Researcher: The target is N(4)-acetylcytidine amidohydrolase.

Target sequence: MLTEITFFERFEHDILMGKKTITLRNEAESHVIPGQILPVSTFETHRWFCDIQVLEVTPITLSGLTTLHAQQENMTLAELRLVIAEIYPDLEQLYMIRFKVLTK

Starting minibinder: QPLSARSISPAALAAYERESRRLIRQLRAVRRSGDDSRAARRRKRRLERQLRKLNEYYAPYFLDKQ

Folding the sequences together gives this model.
């Protein structure tokens, strides 16, 4: 079970503004449960910037992504697929983690 | 074998939220200290273990399968 989660710094603003409400992870980074609270830090500098609460964990394939998932990531579907391919080359099986940012 | 659906009481949920955020605040304090000593790393690992155990204890309550 994860005890923290990281995001690239470029996603911090969208997360804090509620524009990015999901993350798509490989199996190793998918070990969270609905209801779980996680501290969130930047990947590059390990700087904490918020806590989140997990709302949903759902298996999904790269080919099964839709424009709705892209909207929840605050990008186009084409951009989303490029970002995933950059982070996870040749990966089809993903896990969607939906979350909300906690106050304070 | 999957666990049966369990409901979580409001009191148990509040206890989880309070305890998890308390451990998270302690983890943040260790990171902000900038202390990279062996003692600080051991304390970070202990806090991470405590948070994992807390999450594992509550996992059956959150994995509702109705």
């Amino acid at each position: 079970m994860l005890t923290e989660i990281t995001f690239f710094e470029r996603f911090e603003h969208d997360i804090l503004m509620g524009k990015k409400t999901i993350t798509l992870r490989n199996e190793a980074e998918s070990h969270v449960i609905p209801g779980q609270i996680l501290p969130v830090s930047t990947f590059e500098t390990h700087r904490w910037f918020c806590d989140i609460q997990v709302l949903e964990v759902t298996p999904i394939t790269l080919s099964g992504l839709t424009t709705l998932h892209a909207q929840q990531e605050n990008m186009t579907l084409a951009e989303l697929r490029l970002v995933i391919a950059e982070i996870y080359p040749d990966l089809e099986q993903l896990y969607m983690i939906r979350f909300k940012v906690l106050t304070k | 074998q999957p666990l049966s659906a369990r409901s979580i009481s409001p009191a148990a949920l509040a206890a989880y939220e309070r305890e998890s955020r308390r451990l998270i605040r302690q983890l943040r304090a260790v990171r902000r200290s900038g202390d990279d000593s062996r003692a600080a790393r051991r304390r970070k690992r202990r806090l991470e273990r405590q948070l994992r155990k807390l999450n594992e204890y509550y996992a059956p309550y959150f994995l509702d399968k109705q």

Modeller: All the structures and outcomes we discuss are computed predictions, not laboratory measurements.

Researcher: What does p.Ile24Leu do in the binder's first helix?

Modeller: It is predicted to be harmful, so the starting sequence remains the working design. Ile24 rests against the target's strand residues Ile37, Leu38 and Pro39, whereas leucine misses Leu38. Binder Ser20 gains contact with target Ile37, and binder Arg28 a salt bridge to target Asp51, but these apparently do not compensate.

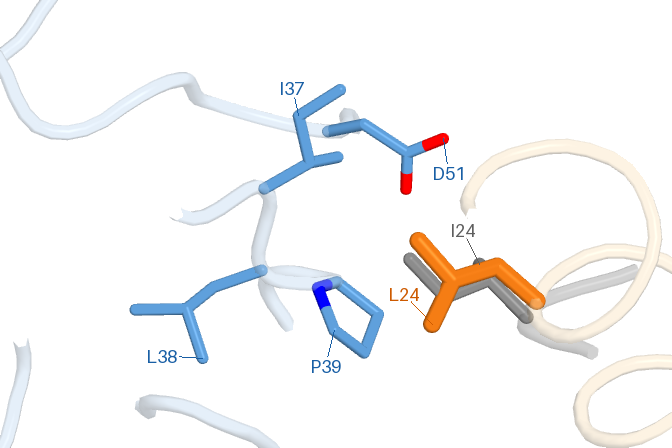
The p.Ile24Leu site, with the old side chain gray, the new one orange, and target Ile37, Leu38, Pro39 and Asp51 blue. The close-ups each come from a single predicted structure, whose polar contacts are dashed; some don't hold up in repeat predictions, and the text doesn't count them.

Researcher: And p.Arg31His, further along that helix?

Modeller: It underperforms in silico and is dropped. Arg31 forms a salt bridge with target Glu4, while the shorter, mostly neutral histidine finds no lasting partner. The binder shifts, losing contacts that include the hydrogen bond from its Glu17 to target Gln53.

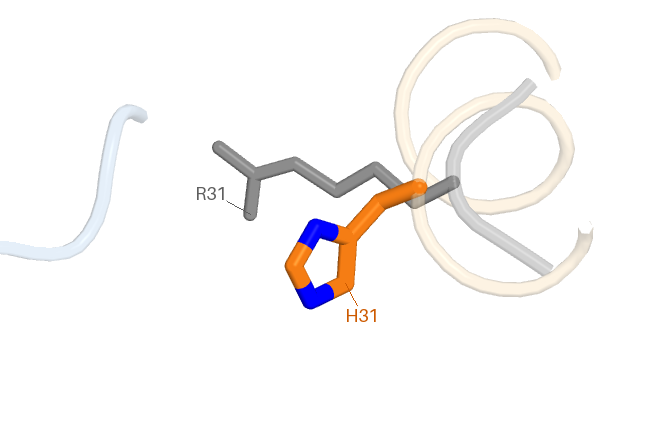
The p.Arg31His site, with the old binder superimposed on the new pose.

Researcher: What about p.Arg52Thr in the second helix?

Modeller: This mutation is predicted to be helpful and enters the working design. Arginine lies against target Thr3, while threonine only grazes Met1 and Thr3. No added contact explains the gain, though a small, neutral residue may sit more easily by the target's amino terminus.

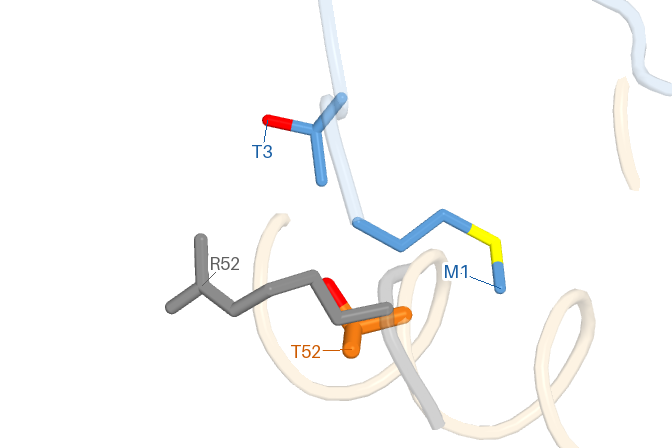
The p.Arg52Thr mutation beside target Met1 and Thr3.

Researcher: With Thr52 in place, how does p.Ile24Leu fare?

Modeller: It is predicted to weaken binding, so isoleucine stays. Leucine keeps target Pro39 but lets go of Ile37 and Leu38. The binder's Ser20 and Arg28 gain the same contacts as before, while its Arg31 loses the salt bridge to target Glu4.

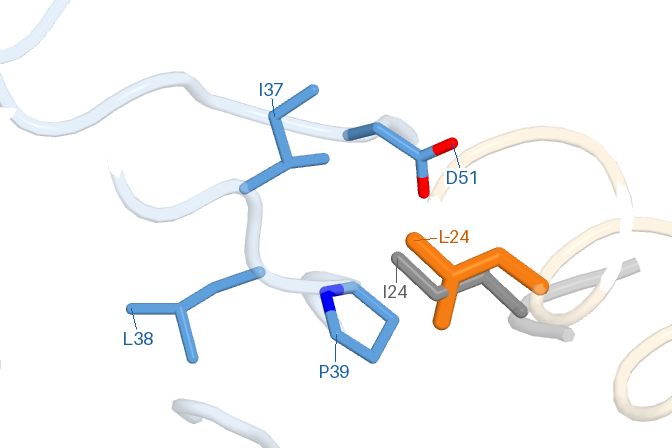
The p.Ile24Leu mutation with target Ile37, Leu38, Pro39 and Asp51.

Researcher: What happens with p.Phe62His, late in the second helix?

Modeller: The candidate underperforms badly in silico and is set aside. Phe62 covers target Ile33, Pro34 and Gly35, and with histidine the binder cannot be placed reliably. A polar ring probably suits this largely nonpolar patch poorly.

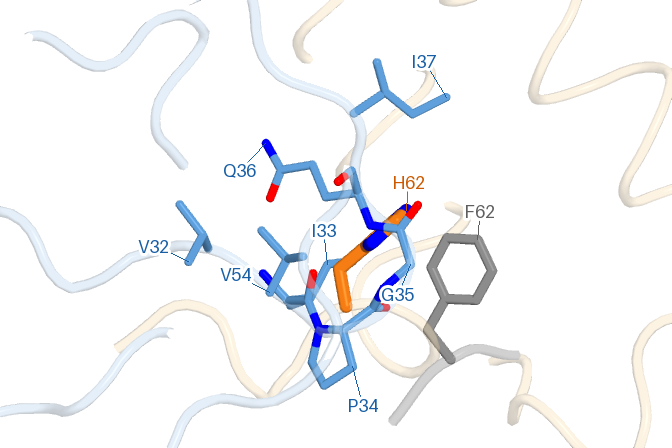
The p.Phe62His variant overlaid on the earlier pose, with target Val32 through Ile37 and Val54.

Researcher: And p.Leu13Tyr, early in the first helix?

Modeller: It is predicted to strengthen binding and is carried forward. Leu13 has no consistent partner, but tyrosine lies against target Gly35 and hydrogen bonds to its backbone and to Gln53. The longer reach and the hydroxyl seem to outweigh binder Arg21 losing touch with target Ile37.

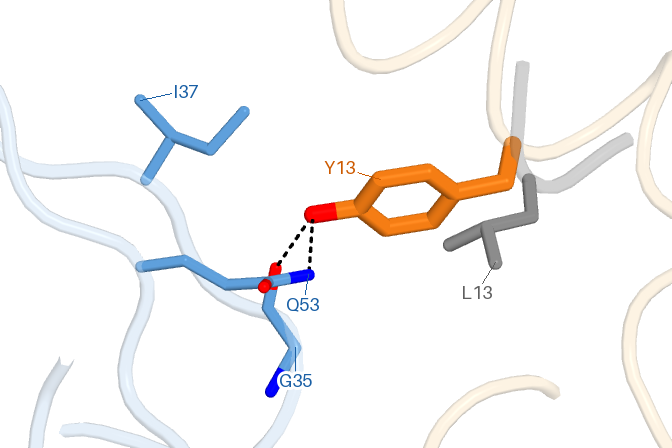
The p.Leu13Tyr mutation near target Gly35, Ile37 and Gln53.

Researcher: One helical turn along, what does p.Glu17Tyr do?

Modeller: It is predicted to be very harmful, and Glu17 is retained. Either side chain touches target Ile37. Binder Arg21 regains its own contact there, while binder Tyr13 stops leaning on target Gly35. The added ring may disturb its neighbour, but these changes hardly explain so large a drop.

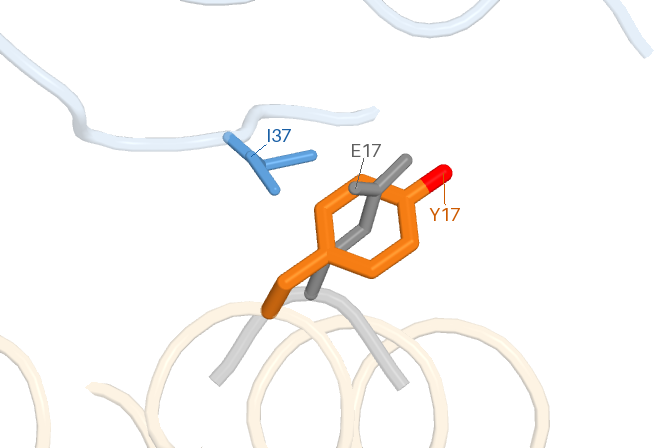
The p.Glu17Tyr mutation beside target Ile37.

Researcher: How does p.Ile24Leu behave alongside Tyr13?

Modeller: It underperforms in silico and is not kept. Here isoleucine touches target Ile37 and Pro39, and leucine only Pro39. The salt bridge from binder Arg28 to target Asp51 reappears, again without rescuing the candidate.

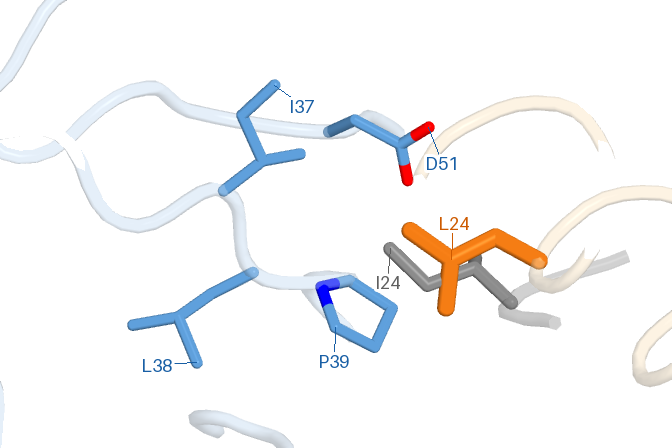
The p.Ile24Leu site among target Ile37, Leu38, Pro39 and Asp51.

Researcher: What about p.Asn55Arg in the second helix?

Modeller: It is predicted to weaken binding greatly and is rejected. Asn55 nestles against target Met1 and Gln36, whereas the arginine candidate has no dependable docked arrangement. A long, charged side chain may simply not fit there.

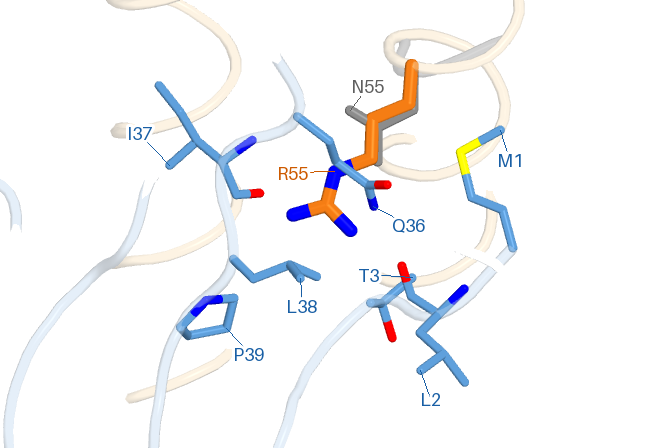
The p.Asn55Arg variant overlaid on the earlier pose, with target Met1 through Thr3 and Gln36 through Pro39.

Researcher: And p.Ser20Phe, midway along the first helix?

Modeller: It underperforms by a wide margin in silico, so serine stays. Ser20 just brushes target Ile37, while phenylalanine spreads over Ile37, Pro39 and Asp51. However, binder Ile24 loses target Ile37, binder Arg21 loses target Leu102, and binder Tyr13 moves its packing from target Gly35 to Ile37. The ring appears to gain contacts at its neighbours' expense.

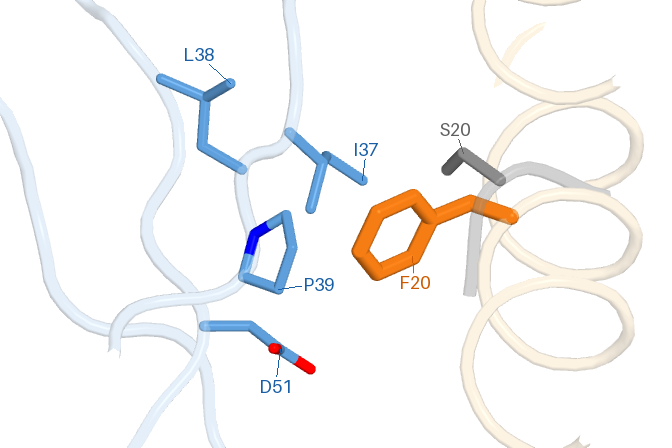
The p.Ser20Phe mutation with target Ile37, Leu38, Pro39 and Asp51.

Researcher: What is the effect of p.Tyr13His?

Modeller: It is predicted to be harmful, and the working design keeps tyrosine. Histidine maintains none of the interactions with target Gly35 and Gln53, although binder Arg21 returns to target Ile37. Like leucine, it is probably too short to do the job of tyrosine's hydroxyl.

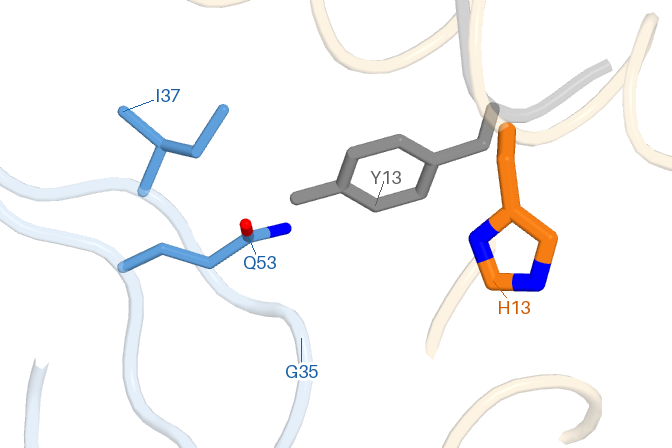
The p.Tyr13His mutation near target Gly35, Ile37 and Gln53.

Researcher: How about p.Phe62Leu?

Modeller: It is predicted to be harmless but brings no gain, so Phe62 stays. Leucine holds target Ile33 and Gly35 while giving up Pro34. In this design, a smaller hydrophobic side chain seems sufficient.

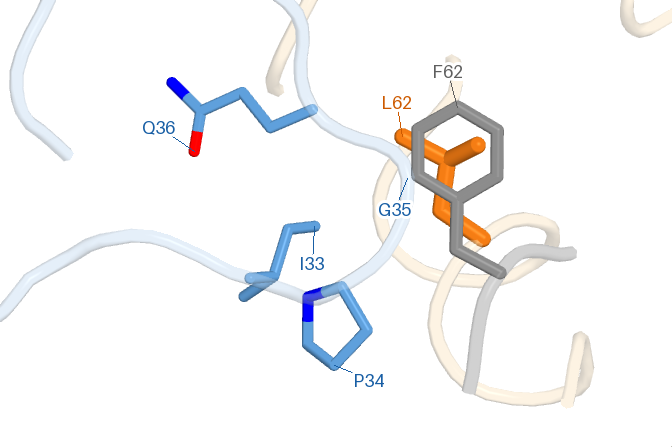
The p.Phe62Leu mutation beside target Ile33, Pro34, Gly35 and Gln36.

Researcher: What does p.Asn55Gly do?

Modeller: The candidate outperforms in silico and becomes the working design. Glycine gives up target Met1 and Gln36 and only skims Ile33. Meanwhile, binder Tyr13 leaves target Gly35 to lie against Gln53, and binder Tyr16 moves from target Gln36 onto Gly35, hydrogen bonding to its backbone. Removing the side chain may let the binder settle better, despite glycine's usual cost to a helix.

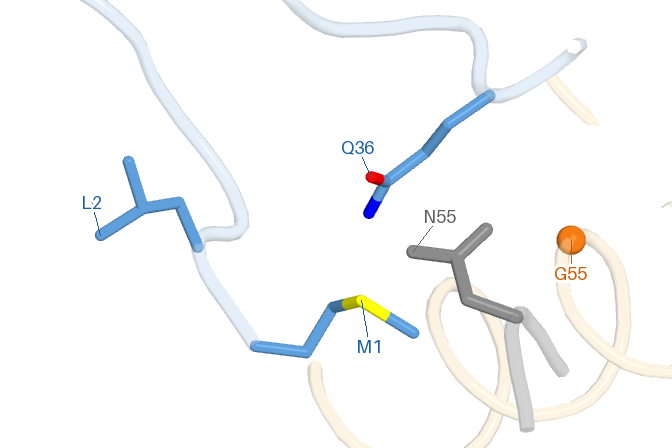
The p.Asn55Gly mutation near target Met1, Leu2 and Gln36.

Researcher: Back in the first helix, what about p.Arg31Thr?

Modeller: It is predicted to weaken binding sharply and is discarded. Arg31 now hydrogen bonds to the backbone and side chain of target Thr3 and lies along Glu4. Threonine holds neither residue, presumably for lack of reach. The binder shifts, its Ser20 loses target Ile37, and its Tyr13 replaces Tyr16 at target Gly35.

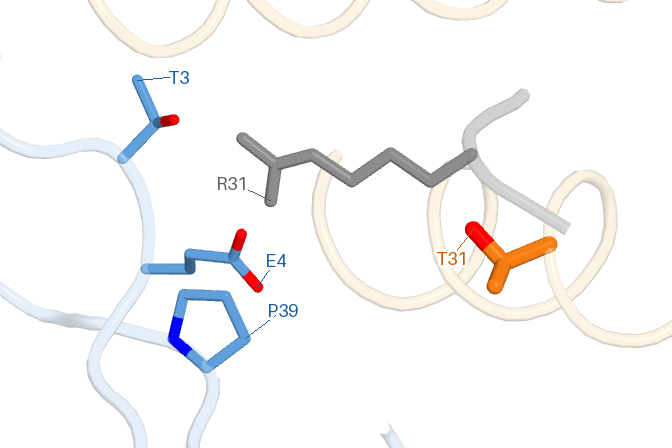
The p.Arg31Thr mutation with target Thr3, Glu4 and Pro39.

Researcher: And p.Leu27Ala, a turn earlier?

Modeller: It underperforms heavily in silico, so leucine remains. Neither residue touches the target steadily, so direct contacts do not explain this. Binder Tyr13 stops packing against target Gln53, and binder Tyr16 leaves target Gly35 for a hydrogen bond to the Ile37 backbone. Leu27 may support the binder's own shape.

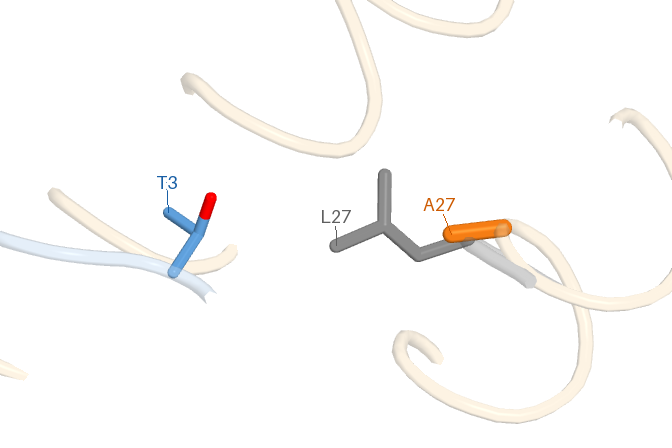
The p.Leu27Ala mutation near target Thr3.

Researcher: What about p.Leu27Tyr at the same position?

Modeller: This too is predicted to be very harmful and is left out. Tyrosine touches target Glu4 and hydrogen bonds to it, but binder Arg31 loses its hydrogen bonds to target Thr3, and binder Ile24 loses target Asp51. Together with alanine, this suggests that the position suits a medium-sized hydrophobic residue.

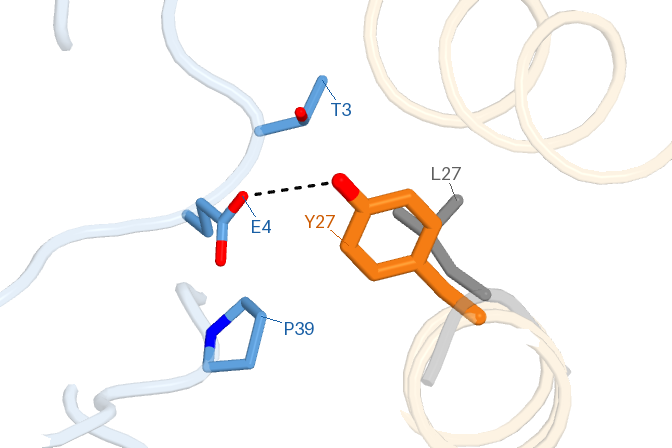
The p.Leu27Tyr mutation with target Thr3, Glu4 and Pro39.

Researcher: How does p.Thr52Arg, restoring the starting residue, compare?

Modeller: It underperforms markedly in silico, and Thr52 stays. Threonine now sits against target Met1, whereas arginine makes only glancing contact with Met1 and Thr3. The pose moves, undoing the packing of binder Tyr13 against target Gln53 and the hold of binder Tyr16 on target Gly35. This again points to a preference for a compact residue.

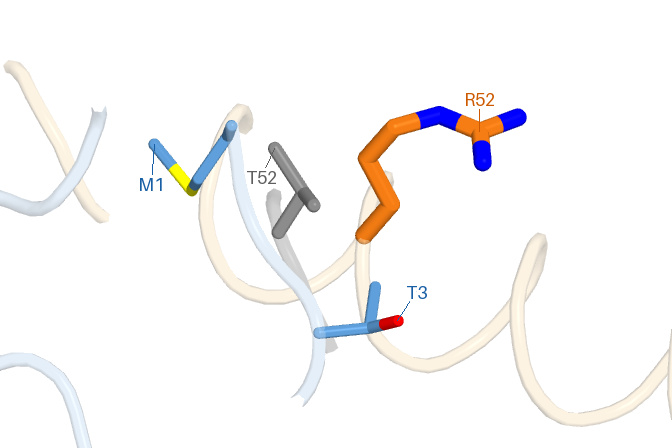
The p.Thr52Arg mutation beside target Met1 and Thr3.

Researcher: What does p.Ile24Leu do with Gly55 present?

Modeller: It is predicted to be severely harmful and is not adopted. Ile24 now fits against target Ile37, Leu38, Pro39 and Asp51, and leucine yields no trustworthy placement of the binder. Since the two residues are isomers, where the side chain branches probably matters more than its size.

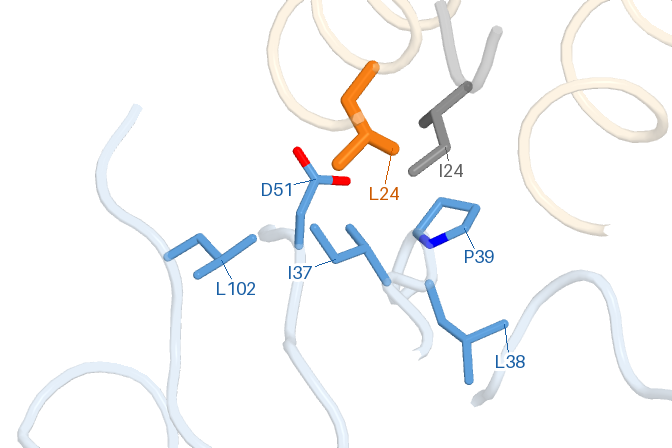
The p.Ile24Leu site with target Ile37, Leu38, Pro39, Asp51 and Leu102.

Researcher: And p.Phe62Leu in this background?

Modeller: Here it is predicted to weaken binding substantially, so phenylalanine is kept. Phe62 covers target Pro34 and Gly35, while leucine meets Ile33 and Gly35. Binder Tyr13 returns to target Gly35, and binder Tyr16 to target Gln36. The arrangement that accompanies Gly55 seems to depend on the ring, so tolerance in one design need not transfer to another.

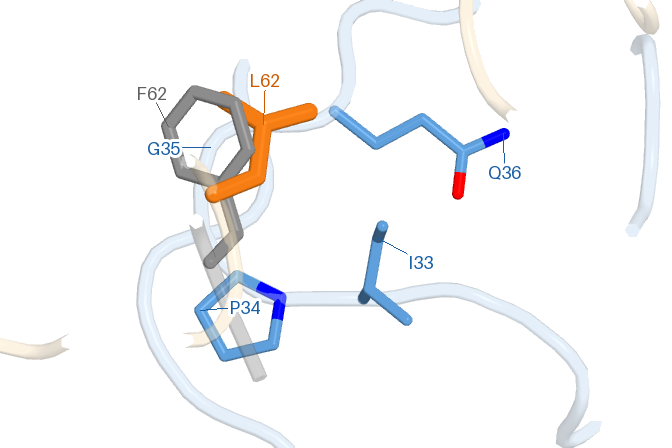
The p.Phe62Leu site, with the old binder superimposed on the new pose, beside target Ile33, Pro34, Gly35 and Gln36.

Researcher: Which candidate is best overall?

Modeller: The one combining p.Leu13Tyr, p.Arg52Thr and p.Asn55Gly. It far outperforms the start in silico, and its interface is predicted with confidence.

Final sequence: QPLSARSISPAAYAAYERESRRLIRQLRAVRRSGDDSRAARRRKRRLERQLTKLGEYYAPYFLDKQ

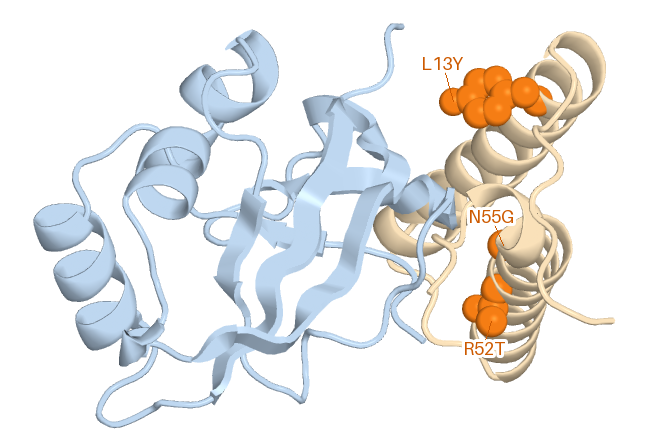
The whole final complex, with the target pale blue, the binder pale orange and side chains that differ from the start as orange spheres.

Researcher: What does this target want from a binder?

Modeller: The predictions favor a helix fitted closely to the target strand from Gly35 to Pro39. On the binder, that means beta-branched Ile24 against the nonpolar side chains, a small Ser20 beside it, and tyrosines at 13 and 16 to hydrogen bond with target Gln53 and Gly35. Long arginines reach polar partners, with binder Arg31 meeting target Thr3 and Glu4, and binder Arg21 pairing with target Asp51. The case for Tyr16 and Arg21 rests on contacts alone.

In the binder's second helix, the predictions favor compact Thr52 by target Met1, glycine at 55, and hydrophobic Phe62 over target Pro34 and Gly35.

They argue against leucine at binder position 24, bulky rings at 17 or 20, shorter side chains at 13 or 31, and arginine at 52 or 55. At 62, histidine is disfavored, as is leucine once Gly55 is present. They also favor keeping binder Leu27, even though it has no steady contact with the target.